Biochemist: The target is a methyltransferase from Actinomycetes: MTDGWSWEYDPDERHVVAGLPGEAVIEVERLAGQLAILGRDALDAGRGRLEGGGLRTLDLFGGRGFLTFLVIERLERVFVVRVVWYG

Our starting antibody Fv, numbered sequentially along each heavy (HC) and light (LC) chain, is: VH: QVQLVQSGAEVKKPGASVKVSCKASGYTSTDYVMNWVRQAPRQGLEWMGMILPLLSFTRYAQKFKDRVTMTRDTSTSTVYMELSSLRSEDTAVYYCARYEAFYTLEDYTEYWGQGTLVTVSS VL: DIVMTQTPLSLSVTPGQPASISCRSSESLLYSNGKNSLYWYLHKPGQPPQLLIYLASNRASGVPDRFSGSGSGTDFTLKISRVEAEDVGVYYCMQGRELPRTFGGGTKVEIK

Folding the sequences together gives this model.
């Protein structure tokens, strides 16, 4: 049930998570993996604005940061596009 | 070894609610999707909904959307399915099921609870 | 919702003979990576459903090699090369392509 969708960093890992502590990156990748399990229903996960162009947000560790992601149904892929870490 | 252990059988009157628990043992995780599937007499298998605790995400089949709530207790590795406004046609065996997600290098594996009979009668 | 249609509704099979069960989906179950989100289960009375085949063609751990799955897109088949007494039960296909997950109506397999 889980091998159809995948996730990746956009544009790449270095751009999105460079300089973040390891615990933050681990949590980002854990959450991204779960979004891929949801597949197209990840469009309903997290929170987002109507004007956000389909971008959605999940908190890291209950508010110690957040990630922003985009679900592309035709590619069957979730893109993690931004991570903010407050610490 | 992973086991999903469900709460015991229940007898309810129409209009009541039932809350079935599903506890993971032998392996601690709140990250996996937990599905709920039922089988009523003379019926096939019917998916009711799922909870993905890590993302605080739930999705319910349309038939049950207004009557079902799925929740979790992280401290006990337990998820719950509550079905309200019970009717006689809700008499069924209710199963929880967990899929071993793609986080493992092993073959695809599923875990099912033993089932919980809920009988709704006057 | 994706509708799953199984045929036949029941099979009565002489022990040692093959059996074949068909499952058709109302929409394609094929992912862009070439895999199909189609699962086969055996449900015996008093037991939870048992996964037999995942992603259309892969046998689950512990499932005998007499079970095989095939098909792609909207048409799928479960074959049992030689039916044994322990194979009696109701077989279901299920799609995992989207929520809600949906099952076929079931195929009852009996030994005659």
């Amino acid at each position: 049930m889980t091998d159809g969708w995948s996730w990746e960093y956009d544009p790449d890992e270095r751009h999105v998570v460079a300089g973040l502590p390891g615990e933050a990156v681990i949590e980002v990748e854990r959450l991204a993996g779960q979004l891929a399990i949801l597949g197209r229903d990840a469009l309903d996960a997290g929170r987002g604005r109507l004007e956000g162009g389909g971008l959605r947000t999940l908190d890291l560790f209950g508010g110690r940061g957040f990630l922003t992601f985009l679900v592309i149904e035709r590619l069957e892929r979730v893109f993690v596009v931004r991570v903010v870490w407050y610490g | 070894q992973v086991q999903l252990v469900q709460s015991g059988a229940e007898v309810k009157k129409p209009g009541a609610s039932v809350k079935v628990s599903c506890k993971a043992s032998g392996y601690t995780s709140t990250d996996y999707v937990m599905n709920w599937v039922r089988q009523a007499p003379r019926q096939g298998l019917e998916w009711m909904g799922m909870i993905l605790p890590l993302l605080s995400f739930t999705r319910y089949a349309q038939k049950f959307k207004d009557r079902v709530t799925m929740t979790r207790d992280t401290s006990t590795s337990t998820v719950y399915m509550e079905l309200s406004s019970l009717r006689s046609e809700d008499t069924a065996v209710y199963y929880c099921a967990r899929y071993e997600a793609f986080y493992t290098l092993e073959d695809y594996t599923e875990y099912w609870g033993q089932g919980t009979l809920v009988t709704v009668s006057s | 919702d994706i509708v799953m249609t199984q045929t036949p509704l029941s099979l009565s099979v002489t022990p040692g003979q093959p059996a074949s069960i068909s499952c058709r989906s109302s929409e394609s179950l094929l992912y862009s990576n070439g895999k199909n989100s189609l699962y086969w289960y055996l449900h015996k009375p008093g037991q939870p459903p048992q996964l037999l085949i995942y992603l259309a063609s892969n046998r689950a751990s512990g499932v005998p090699d007499r079970f095989s799955g095939s098909g792609s897109g909207t048409d799928f088949t479960l074959k049992i090369s030689r039916v044994e007494a322990e194979d009696v039960g109701v077989y279901y296909c299920m799609q995992g392509r989207e929520l809600p997950r949906t099952f076929g109506g079931g195929t009852k397999v009996e030994i005659k």

Structural biologist: Every structure and binding outcome here is predicted, not measured.

Biochemist: Is LC E98→R with LC R101→F likely to harm binding?

Structural biologist: Yes, likely harmful. In CDR-L3, E98 forms a salt bridge with target R40, and LC R101 rests against target M1. The charge reversal removes that bridge, but the variant has no reliable pose to show which change matters. The starting design remains our template.

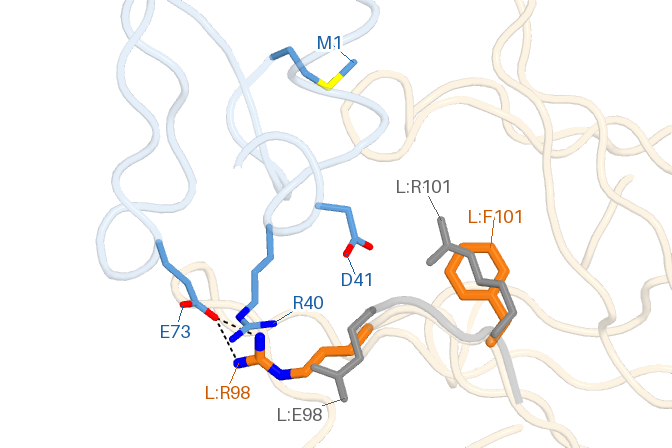
LC E98→R and LC R101→F near target M1 and R40, with old side chains gray, new ones orange and target residues blue. These views use one predicted model apiece and draw its polar contacts as dashes; only those that persist from model to model count as bonds in the text.

Biochemist: If built, would a variant with HC D31→V and HC L55→F beat the template?

Structural biologist: Probably not; it would fall far short. HC D31 in CDR-H1 pairs with target R30, while HC L55 in CDR-H2 nestles among target L31, Q34, L35 and L58. No convincing pose emerges. Valine cannot keep the salt bridge, and phenylalanine may crowd the leucines.

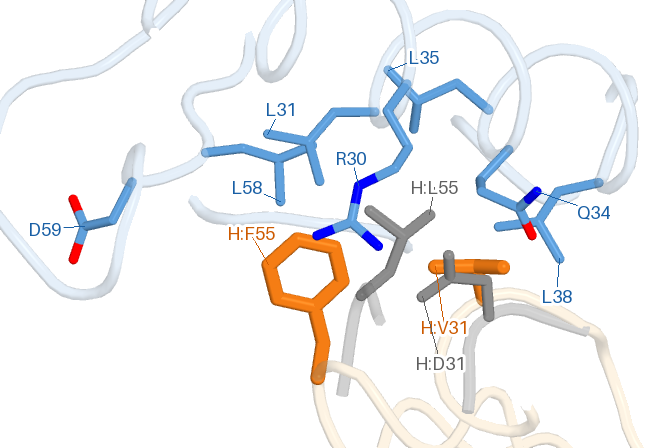
HC D31→V and HC L55→F, overlaid on the template's pose, near target R30, L31 and L35.

Biochemist: Would you expect LC Y31→L with LC N33→S to help engagement?

Structural biologist: No, it should hinder it badly. In CDR-L1, Y31 lies against target G4, W5 and E76, and LC N33 hydrogen-bonds to target D3's backbone. Smaller side chains may not reach these partners, though the variant's placement is uncertain.

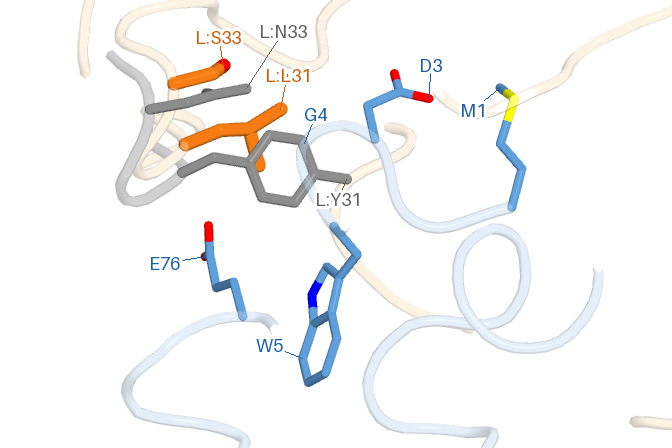
LC Y31→L and LC N33→S near target D3, G4, W5 and E76.

Biochemist: Is HC L55→F with LC K35→Y likely to gain or lose affinity?

Structural biologist: Likely to lose a great deal. Tyrosine cannot replace the salt bridge from CDR-L1's K35 to target D3, and HC 55 again brings a ring to the target's leucine patch. With no dependable pose, either could be responsible.

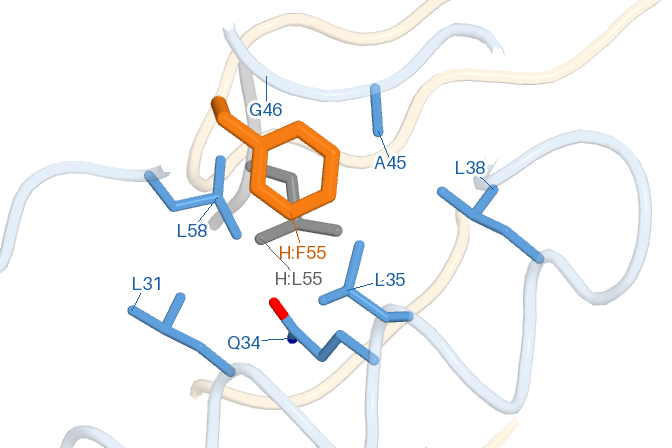
HC L55→F among target L31, Q34, L35 and L58.

Biochemist: Is HC A101→L with LC E98→R likely to be harmful?

Structural biologist: No, likely beneficial, and both enter the template. In CDR-H3, alanine only grazes target T2 and I37, whereas leucine packs against target Q34 and I37, plausibly filling spare room. LC R98 lies along target R40 despite their like charges. The pose shifts: HC T30 hydrogen-bonds to target R30, LC N33 meets target G4, and LC R101 leaves target M1. Neither change earns the credit alone.

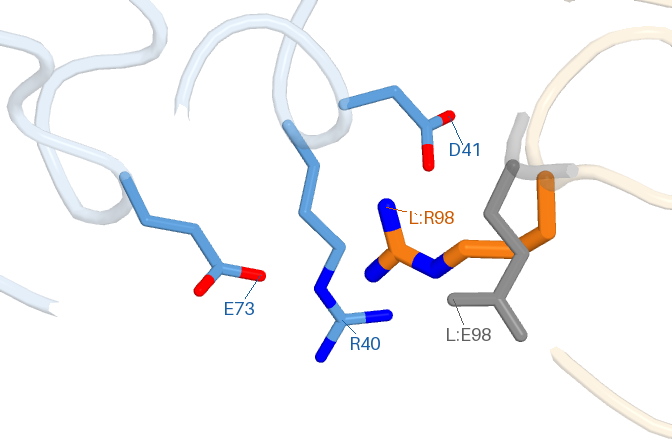
LC E98→R near target R40, D41 and E73.

Biochemist: Would HC M50→A with LC K35→T outperform this template?

Structural biologist: Probably not; it is predicted to be far weaker. HC M50 in CDR-H2 only brushes target L38, and LC K35 now just skims target T2 and D3. Such light contacts don't explain the loss of a reliable pose; perhaps these side chains support their loops.

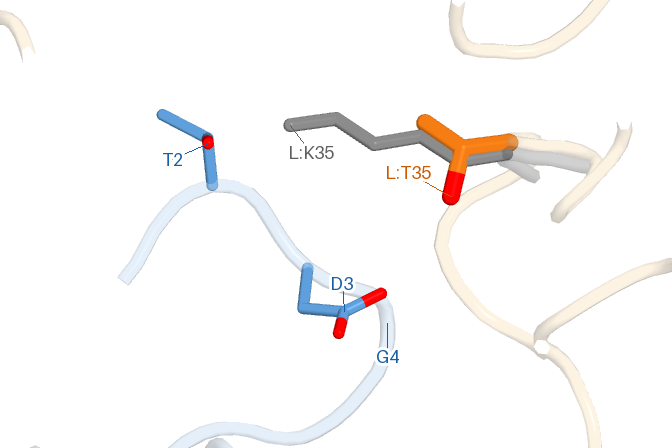
LC K35→T, overlaid on the template's pose, near target T2, D3 and G4.

Biochemist: Should HC Y99→S with LC Y31→N help engagement?

Structural biologist: No, it should hinder it. HC 99 in CDR-H3 trades a glancing contact with target I37 for one with M1. LC N31 hydrogen-bonds to target D3's backbone and touches G4, but loses the ring's packing against target W5 and E76, which may outweigh the gains.

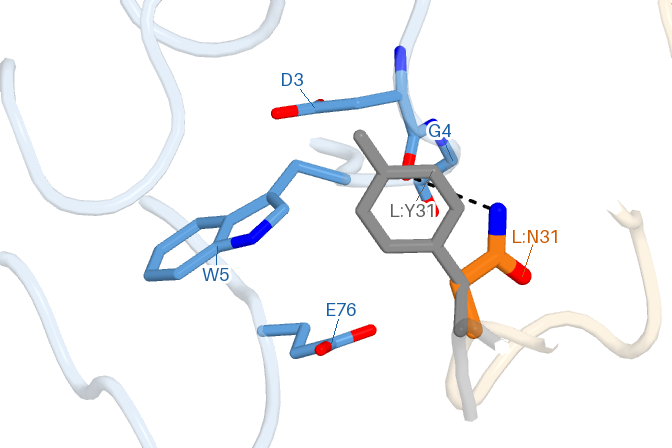
LC Y31→N near target D3, G4, W5 and E76.

Biochemist: How is affinity expected to fare with HC D31→S and HC L55→Y?

Structural biologist: It is likely to drop sharply, and no trustworthy pose appears. Serine lacks the charge that pairs with target R30, and tyrosine may be too bulky where leucine fits against target Q34, L35, L38 and L58.

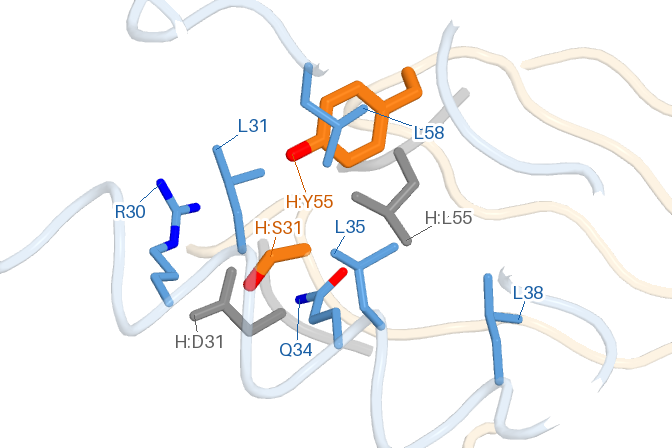
HC D31→S and HC L55→Y, overlaid on the template's pose, near target R30, Q34 and L35.

Biochemist: Is HC L54→P with LC R98→E likely to hurt binding?

Structural biologist: Yes, likely harmful. In CDR-H2, leucine covers target R30, L31 and Q34; proline keeps only Q34 and may constrain the loop. The restored LC glutamate scarcely reaches target R40, so its original salt bridge doesn't return.

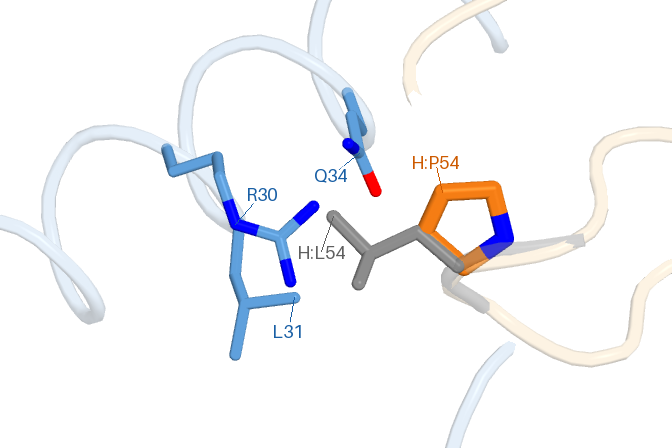
HC L54→P near target R30, L31 and Q34.

Biochemist: Would HC L55→P with LC R97→N beat the template?

Structural biologist: Probably not; it would trail badly, with no credible pose. Proline lacks leucine's reach into the target's hydrophobic patch, and asparagine cannot keep the salt bridge from CDR-L3's R97 to target E76.

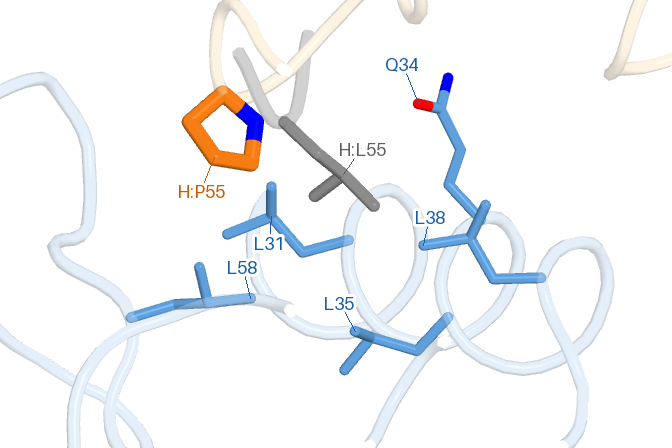
HC L55→P, overlaid on the template's pose, near target Q34, L35, L38 and L58.

Biochemist: Would you expect HC L54→A with HC D107→T to help?

Structural biologist: Yes, it should help, and both carry forward. The contacts don't explain why. Alanine only skims target R30, L31 and Q34, where leucine packed, and HC T30 loses its hydrogen bond to target R30. HC 107, in CDR-H3, has no lasting target contact before or after.

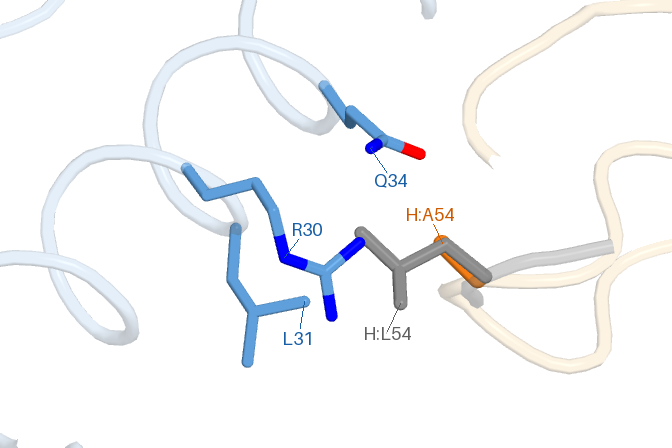
HC L54→A near target R30, L31 and Q34.

Biochemist: Is HC F57→L with HC Y108→R likely to gain or lose affinity?

Structural biologist: Likely to lose heavily. The CDR-H2 phenylalanine spans target L38, D41, D44 and A45; leucine retains only D44 and A45. HC 108 in CDR-H3 exchanges packing against target M1 for a salt bridge to D3. The pose shifts, and HC L52 and HC L101 lose their packing against target Q34, which the new bridge apparently cannot offset.

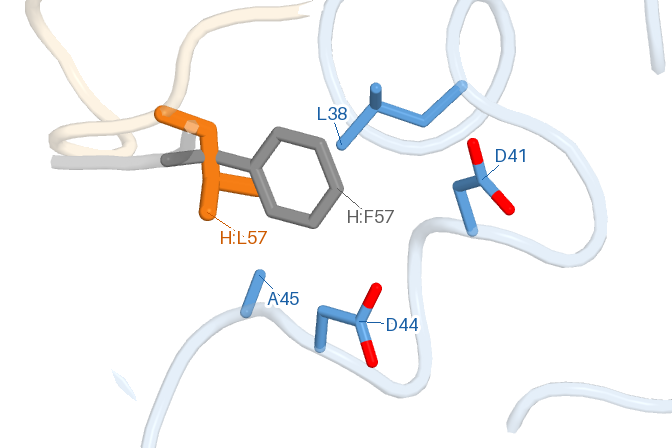
HC F57→L near target L38, D41, D44 and A45.

Biochemist: Is HC A54→G with HC T107→S likely to be harmful?

Structural biologist: Yes, likely very harmful, leaving no dependable pose. HC A54 makes only faint contact and HC T107 nothing steady, so contacts offer little explanation. Glycine might make CDR-H2 too flexible.

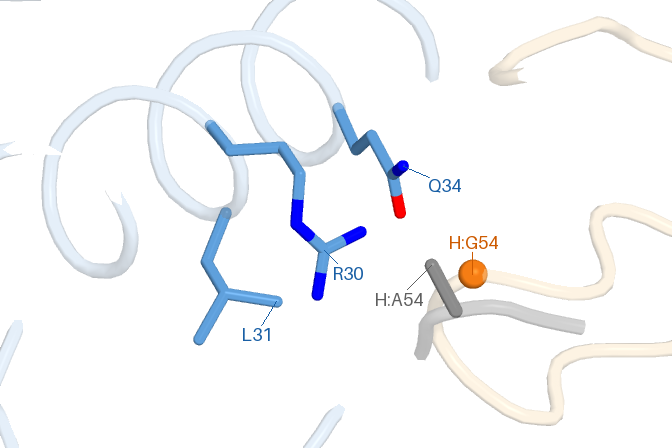
HC A54→G near target R30, L31 and Q34.

Biochemist: If built, would a variant with LC Y31→L and LC N33→R be expected to beat the template?

Structural biologist: Probably not; it would fall far short. LC Y31 now hydrogen-bonds to target T2 besides packing against G4, W5 and E76, and leucine offers neither hydroxyl nor ring. Arginine may be too long to mimic LC N33's bond to target D3's backbone, though the pose is uncertain.

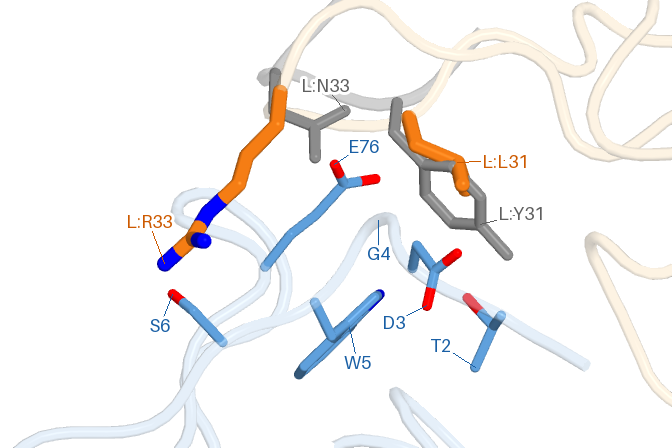
LC Y31→L and LC N33→R, overlaid on the template's pose, near target T2, D3, W5 and E76.

Biochemist: Should HC V33→I with LC R97→K help engagement?

Structural biologist: Yes, it should, and both join the template. Yet contacts thin out. HC 33 in CDR-H1 leaves target M1 and merely brushes I37, LC 97 loses its salt bridge to target E76, and HC L52 stops packing against target Q34. None of that explains the gain.

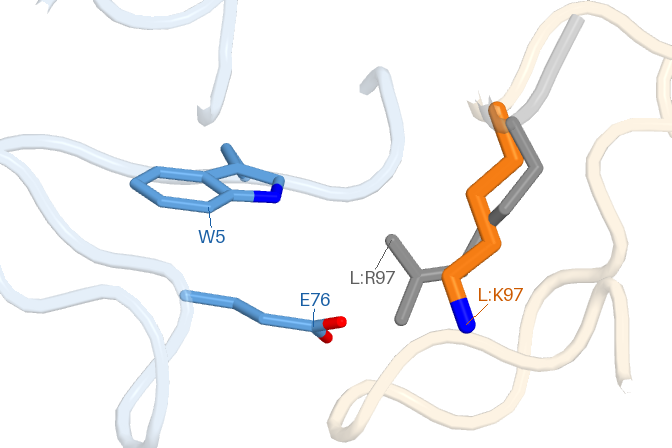
LC R97→K near target W5 and E76.

Biochemist: Is LC K97→R with LC R98→K predicted to gain or lose affinity?

Structural biologist: It is likely to lose a lot. LC R97 recovers the bridge to target E76. However, the template's LC R98 now pairs with target E73, and lysine there finds no stable partner. That suggests arginine matters more at 98, though this step doesn't separate the changes.

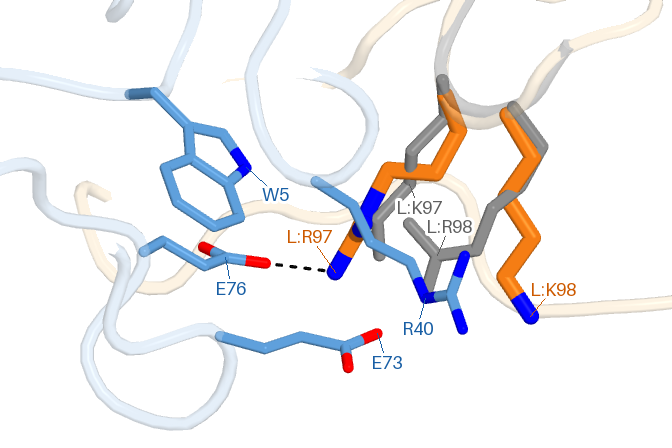
LC K97→R and LC R98→K near target R40, E73 and E76.

Biochemist: Is HC Y99→R with HC E106→D likely to harm binding?

Structural biologist: No, likely beneficial, so both CDR-H3 changes stay. Tyrosine hardly reaches target I37, whereas arginine packs against it and forms a salt bridge with target D3. HC 106 has no persistent contact either way, making arginine the plausible but unproven contributor.

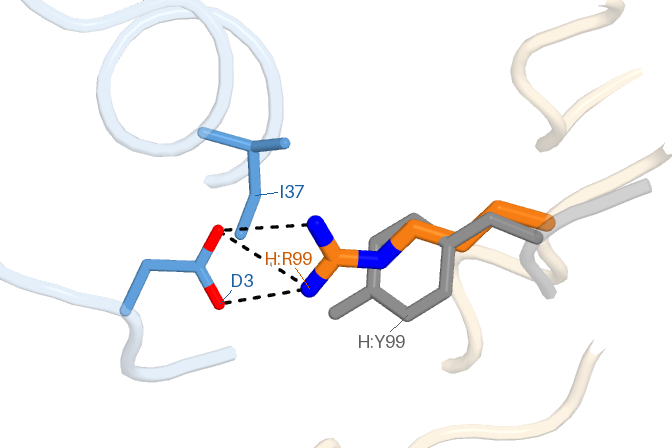
HC Y99→R near target D3 and I37.

Biochemist: Which design is best overall?

Structural biologist: This last one, with a confidently modelled interface and far better predicted binding than the start. It carries HC V33→I, L54→A, Y99→R, A101→L, E106→D and D107→T, plus LC R97→K and E98→R: VH: QVQLVQSGAEVKKPGASVKVSCKASGYTSTDYIMNWVRQAPRQGLEWMGMILPALSFTRYAQKFKDRVTMTRDTSTSTVYMELSSLRSEDTAVYYCARRELFYTLDTYTEYWGQGTLVTVSS VL: DIVMTQTPLSLSVTPGQPASISCRSSESLLYSNGKNSLYWYLHKPGQPPQLLIYLASNRASGVPDRFSGSGSGTDFTLKISRVEAEDVGVYYCMQGKRLPRTFGGGTKVEIK

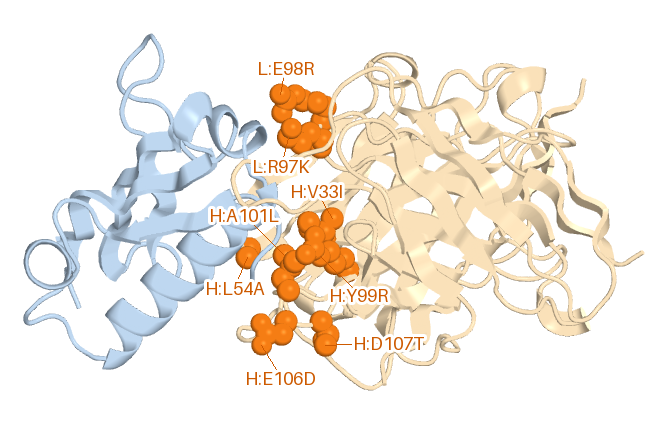
The final complex, with the target pale blue, the binder pale orange and side chains that differ from the start as orange spheres.

Biochemist: So what does this target want from a binder?

Structural biologist: The predictions favor hydrophobic packing on its helical face: leucine at HC 55 against target L31, L35, L38 and L58, leucine at HC 52 and phenylalanine at HC 57 by target L38, and leucine at HC 101 against target Q34 and I37.

Around that, they favor complementary charges: HC D31 for target R30, HC R59 for target D41 and D44, HC R99 for target D3, and LC R98 for target E73. An aromatic LC Y31 suits target G4 and W5, while the small polar LC S32 and N33 hydrogen-bond to target E76 and D3's backbone, respectively.

Changes came in pairs, so individual blame is tentative, but the predictions discourage rings or proline at HC 55, glycine or proline at HC 54, and removing the rings at HC 57 or LC 31. An added salt bridge alone doesn't guarantee better predicted binding.